# Reading a nanobody interface, mutation by mutation

The target is a protein annotated as a large polyvalent protein associated domain-containing protein, and the sequence here may be just one domain of it. The binding site spans strands, loops and some helix, and is rich in acidic side chains.

Target sequence: MSNKKLRIVHYPQIGAKPFEVEAGNLQEARLLYNTLADYDLFHYENRIKPDYANTTVVEEWSEEDKEWVGWSDDKTGIDDINEYFEFIKEEER

The binder is a 115-residue nanobody, numbered sequentially rather than by an antibody scheme.

Starting sequence: QVQLVESGGGLVQAGGSLRLSCAASGFTFIILNMAWYRQAPGKEREWVAAIDVIYNHAKYADSVKGRFTISRDNAKNTVYLQMNSLKPEDTAVYYCYVRSGGHYWGQGTQVTVSA

Here is the predicted structure of the unmutated complex.
């Protein structure tokens, strides 16, 4: 269970400055993650951009390291925000 | 063609050490996370340790903290699990996991710790 600070980092292409946005909780992080990934795909599919070479990651703040690190659930190790929400859903039945 | 090749498993006495390796190849997307999971007979697969690729930040399950160390060789896309002070309850099939666009699993390597 993570109460750590969260953000989404979107790399529109290799070597580009990433777009960063903080999220207030995991539900917000999931929405932002999916929206940014879908929006980027939309640009590619509609020929607004010439290629599809991007990545979107969920990050958490590590107080131990004083640095942003890749998000994962501390108990299950799940590192995919969508998979994590499916896991929680199945635990509740 | 994606491949995860695990090695280093075996039989060891309690208190002993083993080092697992997982060589990752054939990925066309950036690798984001590499991890080890394990599954003992009759139990659910459980997470053991993970290392994020961007910062090389390691995380560990409580049951292995202080005894296991995850590390990575960036040049070879290889992740290691150094297992020290092994206990019989560490007996399991250990699986390598990679997050890269998708989720990829190795076939597993057996670790058996005798009393």
């Amino acid at each position: 269970m993570s109460n750590k600070k969260l953000r989404i980092v979107h790399y529109p292409q290799i070597g580009a400055k990433p777009f960063e946005v903080e999220a207030g909780n995991l539900q917000e992080a999931r929405l932002l993650y999916n929206t940014l990934a879908d929006y980027d795909l939309f640009h590619y599919e509609n020929r607004i951009k010439p290629d599809y070479a991007n990545t979107t990651v969920v990050e958490e703040w590590s107080e131990e390291d004083k640095e942003w690190v890749g998000w994962s659930d501390d108990k299950t190790g799940i590192d995919d925000i969508n998979e994590y929400f499916e896991f929680i859903k199945e635990e509740e039945r | 063609q994606v491949q995860l090749v695990e090695s280093g498993g075996g039989l060891v006495q309690a208190g002993g050490s083993l080092r697992l390796s997982c060589a990752a190849s054939g990925f066309t997307f950036i690798i984001l996370n590499m991890a080890w999971y394990r599954q003992a007979p009759g139990k659910e697969r459980e997470w053991v340790a993970a290392i994020d690729v961007i910062y090389n930040h390691a995380k560990y399950a409580d049951s292995v903290k202080g005894r296991f160390t995850i590390s990575r060789d960036n040049a070879k896309n290889t992740v290691y699990l150094q297992m020290n002070s092994l206990k019989p309850e560490d007996t399991a099939v250990y699986y390598c996991y990679v997050r890269s666009g998708g989720h990829y699993w190795g076939q597993g390597t057996q670790v058996t710790v005798s009393a």

All structures and binding changes here are computed predictions, and none is measured. Each round mutates the parent sequence, meaning the best design so far, and is compared with it.

## CDR1 and CDR2 along the strands

Round 1. What is the expected effect of L32I, in CDR1, together with Y55D, in CDR2?

Prediction: Expected to diminish binding. In the parent sequence, L32 rests on target V57, and Y55 lies against target E67 and V69. The variant has no reliable modelled pose, so its contacts cannot be read. An aspartate near E67 could be repelled, but this round cannot separate the two mutations. Neither is kept.

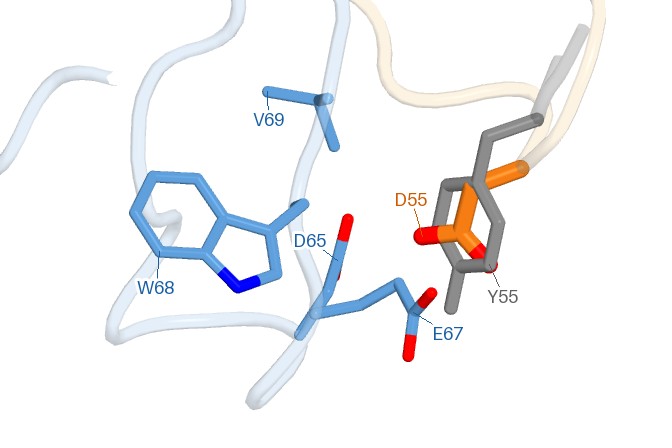
Y55D near target D65, E67, W68 and V69, with the old side chain gray, the new one orange and target residues blue. Here and below, any dashes link polar atoms that lie close in one sampled model; the text goes by what most predictions agree on, which may be fewer bonds.

Round 2. Is binding worse or better with Y55R alone?

Prediction: Better. Like the tyrosine, arginine touches target E67 and V69, but it adds salt bridges to E59 and E67, contact with W68 and a hydrogen bond to the W68 backbone. A long, positive side chain seems to suit this acidic patch despite the like charge of target R7 nearby. Y55R joins the parent sequence.

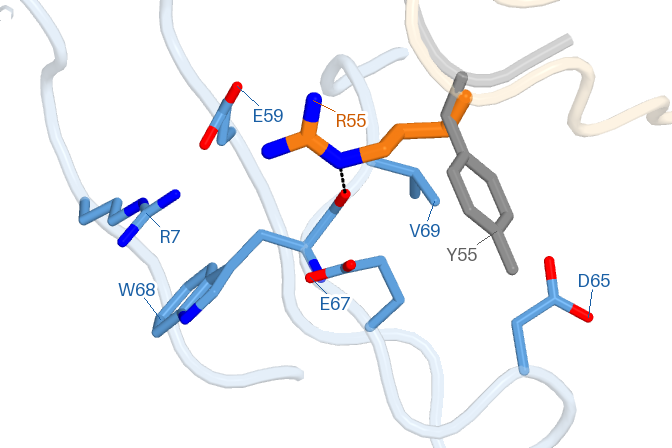
Y55R with target R7, E59, D65, E67, W68 and V69.

Round 3. Were the binder to carry N56D, in CDR2, how would it fare?

Prediction: Likely on par with the parent sequence. Neither side chain makes steady contact with the target, which may explain why the added charge matters little. N56 stays.

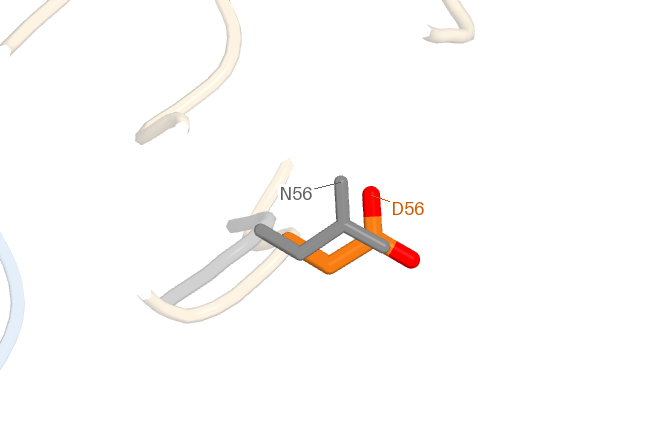
N56D, with no target residue close enough to draw.

## CDR3 and the acidic loop

Round 4. Would the binder bind better or worse after Y97S?

Prediction: Much worse, apparently. Y97, in CDR3, leans on target D79 and hydrogen-bonds to it. With serine, no dependable pose emerges. Serine also has a hydroxyl, but is probably too short to replace a ring that carries one out to the target. Y97 stays.

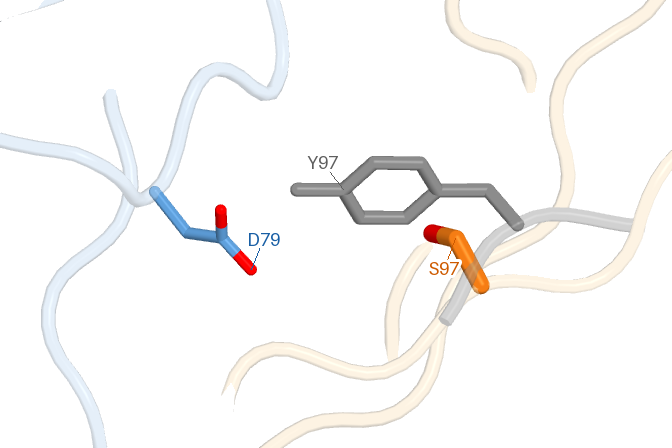
Y97S beside target D79.

## Around the CDR1 and CDR2 loops

Round 5. Which is expected to bind more tightly, the parent sequence or a variant with A58T in CDR2?

Prediction: The A58T variant. Neither alanine nor threonine touches the target consistently, so the contacts do not explain the gain. An effect on the shape of CDR2 is one possibility. A58T is carried forward.

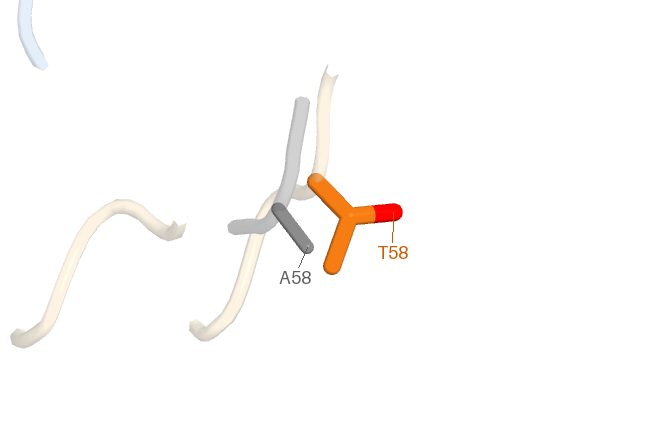
A58T, with no target residue within drawing range.

Round 6. Is the CDR1 pair F29G and I30W beneficial, detrimental or neutral?

Prediction: Strongly beneficial. Neither old residue has a steady target contact, nor does G29. W30, however, spreads across target Y11, I14, A53, N54 and T55 and hydrogen-bonds to the A53 backbone. Binder I54 also meets target Y11, while R55 gives up its E67 contacts and its bond to the W68 backbone.

The broad indole ring plausibly covers surface that isoleucine leaves unused, although the glycine may contribute too. Both mutations enter the parent sequence.

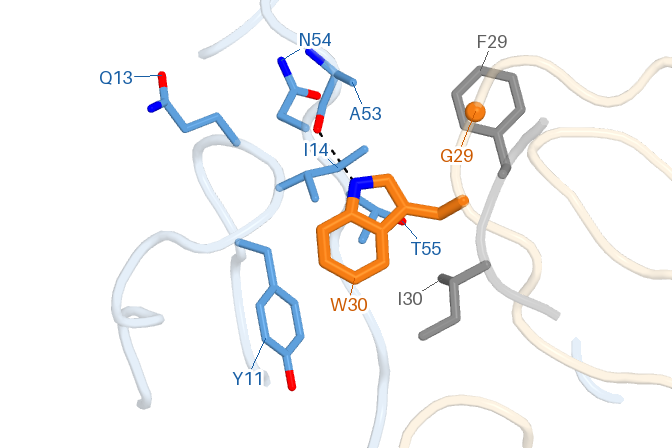
I30W and F29G with target Y11, Q13, I14, A53, N54 and T55.

## The contacts around target D79

Round 7. What is the expected effect of Y97N?

Prediction: Expected to weaken binding. Asparagine loses the tyrosine's hold on target D79. Other hydrogen bonds vanish too: binder N33 to target D79, binder Y37 to the target G77 backbone, and binder R99 to target Y33. Taken with the serine result, this suggests that a small polar group lacks the reach and bulk to support this region. Y97 remains.

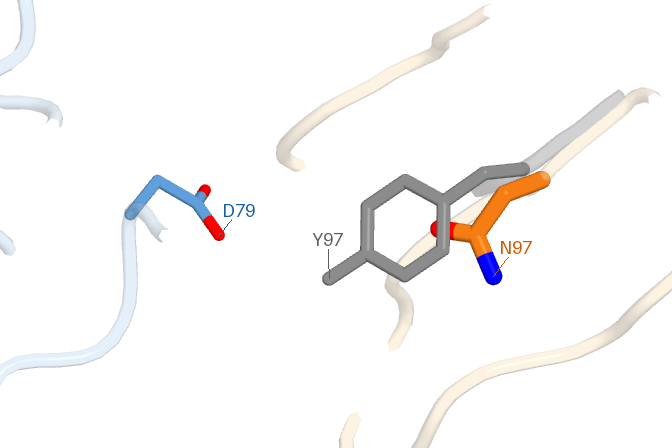
Y97N beside target D79.

## The strand face

Round 8. Is binding worse or better with R55M?

Prediction: Far worse. In the parent sequence, R55 forms a salt bridge with target E59 and touches V69. Methionine lies against E67 and V69 and removes the like-charge pairing with target R7, but it cannot bond to E59 as arginine does. Nonpolar contact alone appears to be a poor exchange, and R55 is retained.

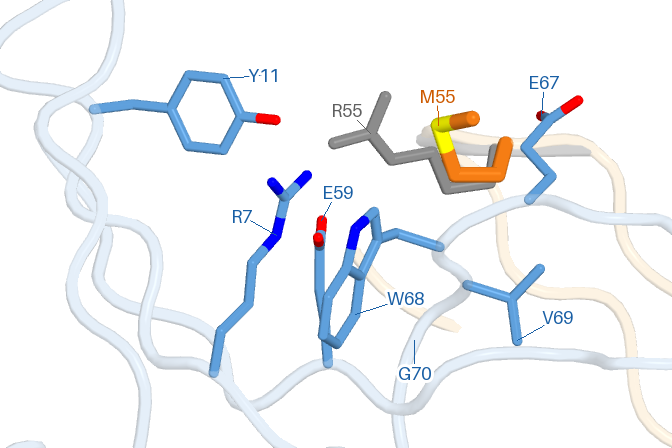
R55M among target R7, Y11, E59, E67, W68, V69 and G70.

Round 9. How would the binder fare with L32I alone?

Prediction: Likely about as well as the parent sequence. L32 now touches target T55 and V57, while isoleucine keeps only V57. Either hydrophobic shape seems adequate, and L32 stays. This points toward Y55D as the trouble in round 1, though the parent sequence has changed since then.

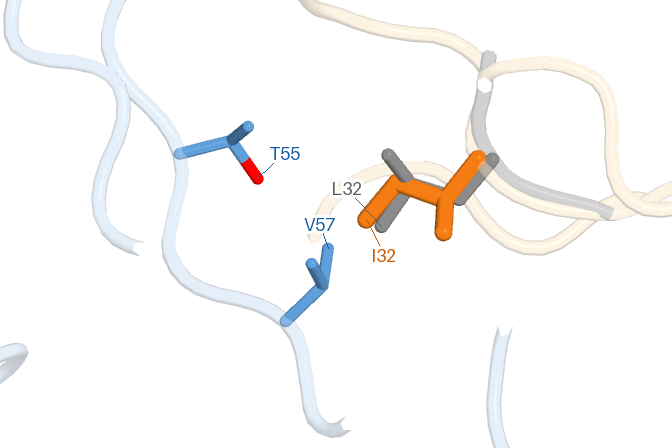
L32I beside target T55 and V57.

Round 10. Would the binder bind better or worse after D52N and R55K, both in CDR2?

Prediction: Considerably worse. D52 sits against target G70 and hydrogen-bonds to its backbone, whereas N52 only grazes it. K55 preserves the salt bridge to target E59 and remains near R7, but loses V69. Either loss could be responsible, and keeping a positive charge at 55 does not protect this pair. Both mutations are dropped.

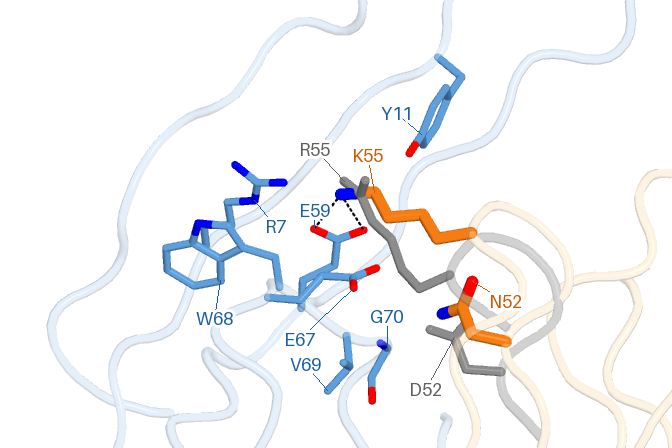
R55K and D52N with target R7, Y11, E59, E67, W68, V69 and G70.

Round 11. Which is expected to bind more tightly, the R55Y variant or the parent sequence?

Prediction: The parent sequence. The restored tyrosine hydrogen-bonds to target Y11 and E59 and lies against E59, E67, W68 and V69. It touches more of the target than arginine but forms no salt bridge, which suggests that charge pairing outweighs the wider contact. Its hydrogen bonds may explain why it costs less than methionine. R55 stays.

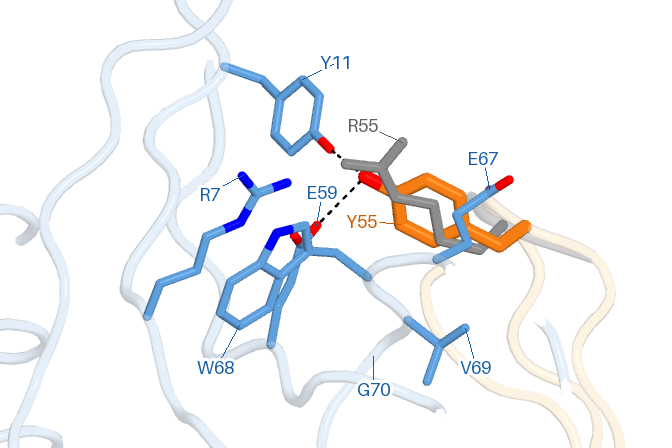
R55Y among target R7, Y11, E59, E67, W68, V69 and G70.

## CDR3 at target D79 and D80

Round 12. Is the CDR3 pair R99K and H103W beneficial, detrimental or neutral?

Prediction: Detrimental. R99 forms salt bridges with target D79 and D80 and hydrogen-bonds to target Y33 and the D79 backbone. Lysine still touches D79, but of those bonds keeps only the D80 salt bridge. W103 rests on target D80 and E83, without the histidine's hydrogen bond to D80.

Binder R55 regains contact with target W68, including the backbone bond. The thinner polar network at CDR3 probably outweighs this, but the cost cannot be assigned to either mutation. Neither is kept.

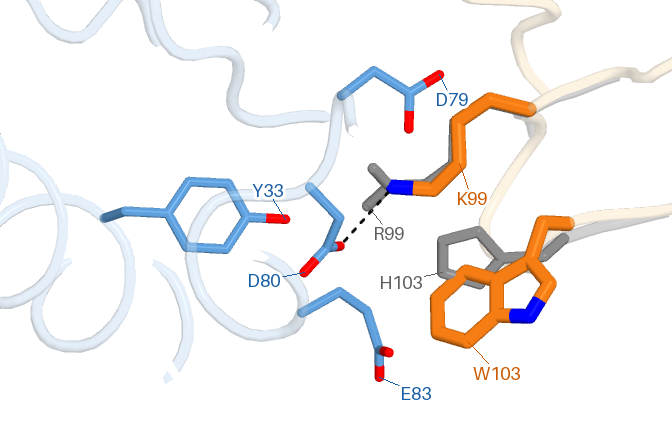
R99K and H103W with target Y33, D79, D80 and E83.

## The surface around target Y11

Round 13. What is the expected effect of W30P combined with R55Y?

Prediction: Expected to reduce binding. Proline merely brushes target T55, giving up the tryptophan's broad contact and backbone bond. Y55 trades the salt bridge with target E59 for a hydrogen bond and touches E67, W68 and V69. Binder I54 leaves target Y11, while framework W47 picks up target K75. R55Y is already unfavorable alone, so the proline's share is uncertain. Both are discarded.

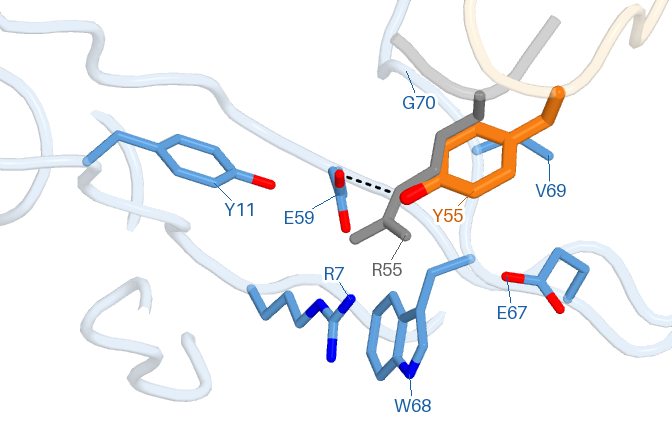
R55Y with target R7, Y11, E59, E67, W68, V69 and G70.

Round 14. Is binding worse or better with I54V, in CDR2?

Prediction: Worse. Valine, one carbon smaller, loses the isoleucine's contact with target Y11. Binder W30 also loses target I14 and its bond to the A53 backbone, and binder Y37 loses its bond to the target G77 backbone. New contacts from binder W47 to target K75 and binder R55 to target E67, including a salt bridge, do not compensate. I54 may help seat W30, and it stays.

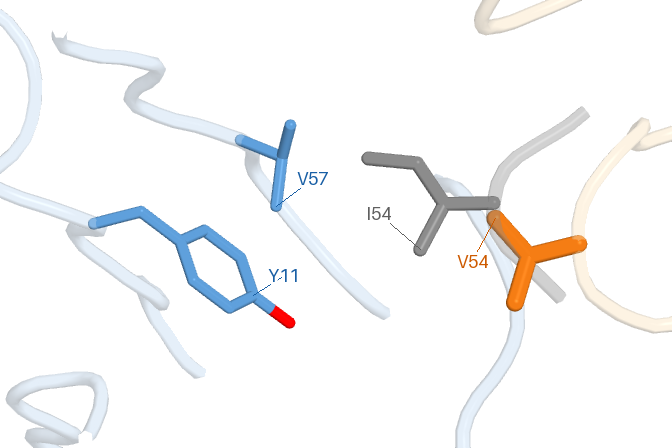
I54V near target Y11 and V57.

Round 15. Were the binder to carry W30Y, how would it fare?

Prediction: Likely far worse than the parent sequence. Tyrosine only skims target I14, losing the rest of the tryptophan's patch and the A53 backbone bond. Binder I54 slips off target Y11, and binder N33 no longer presses on target D79. R55 shifts away from target R7 and pairs with E67, and W47 reaches target K75, without rescuing the design. The size and shape of the indole seem to matter beyond being aromatic. W30 is retained.

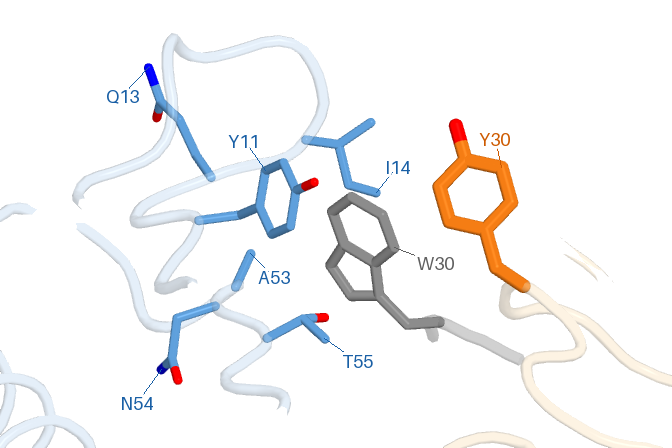
W30Y with target Y11, Q13, I14, A53, N54 and T55.

## Polar contacts of CDR3 and CDR2

Round 16. Would the binder bind better or worse after R99Q?

Prediction: Much worse. Glutamine still touches target D79, but arginine's salt bridges and hydrogen bonds all disappear. Binder W30 loses its bond to the target A53 backbone, while R55 gains a salt bridge to target E67. The adjacent aspartates D79 and D80 appear to favor a positive group that can engage both. R99 stays.

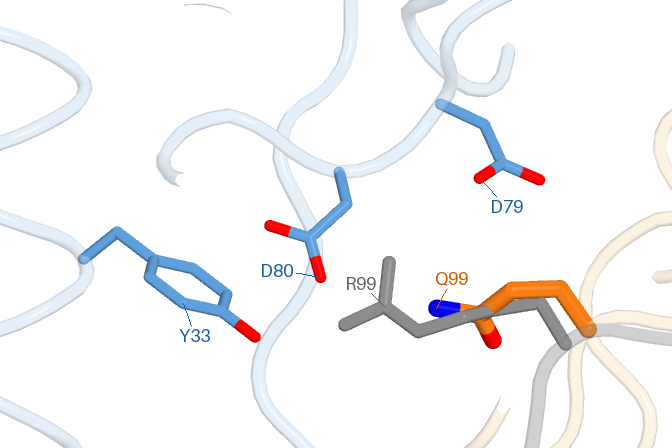
R99Q with target Y33, D79 and D80.

Round 17. Which is expected to bind more tightly, the D52T variant or the parent sequence?

Prediction: The parent sequence, by a wide margin. Threonine stays against target G70 but lacks the aspartate's hydrogen bond to its backbone. Asparagine also loses that bond in round 10, suggesting that the carboxylate is particularly well placed to accept it. D52 stays.

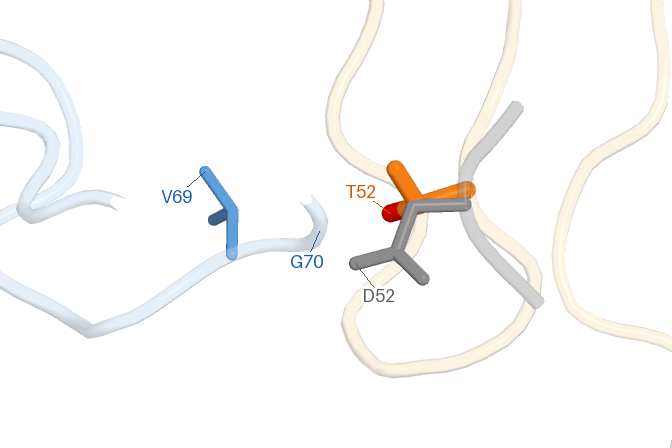
D52T beside target V69 and G70.

## What this target wants

The best design carries F29G, I30W, Y55R and A58T. It has a confidently modelled interface and is predicted to bind far better than the start.

Final sequence: QVQLVESGGGLVQAGGSLRLSCAASGFTGWILNMAWYRQAPGKEREWVAAIDVIRNHTKYADSVKGRFTISRDNAKNTVYLQMNSLKPEDTAVYYCYVRSGGHYWGQGTQVTVSA

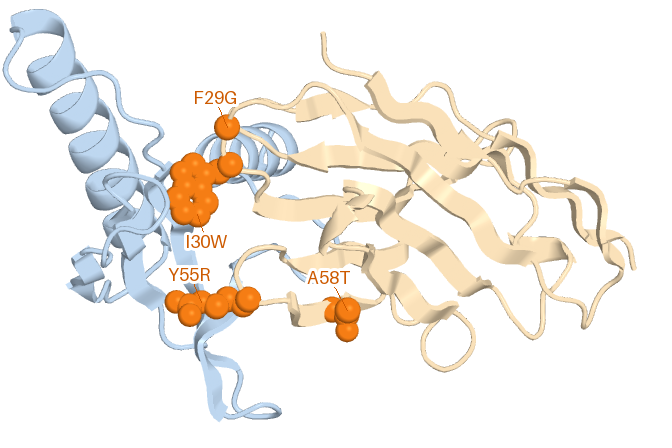
The final complex, with the target pale blue, the binder pale orange and side chains that differ from the start as orange spheres.

The predictions favor tryptophan at binder position 30, covering the surface from target Y11 and I14 to A53, with isoleucine at 54 also against Y11. In CDR2, they favor aspartate at 52 for the target G70 backbone and arginine at 55 for target E59. In CDR3, they favor tyrosine at 97 reaching target D79 and arginine at 99 engaging D79, D80 and target Y33.

Binder N33, Y37, W47, H57, K59 and H103 also make contacts, but none is tested alone. Position 32 accepts leucine or isoleucine, and 56 accepts asparagine or aspartate. Threonine is favored at 58 for reasons the contacts do not reveal.

The predictions argue against shrinking the side chains at 30, 54 or 97, or removing the charges at 52, 55 or 99. Even mild-looking swaps, such as isoleucine to valine or tryptophan to tyrosine, lower predicted binding when they give up a close fit.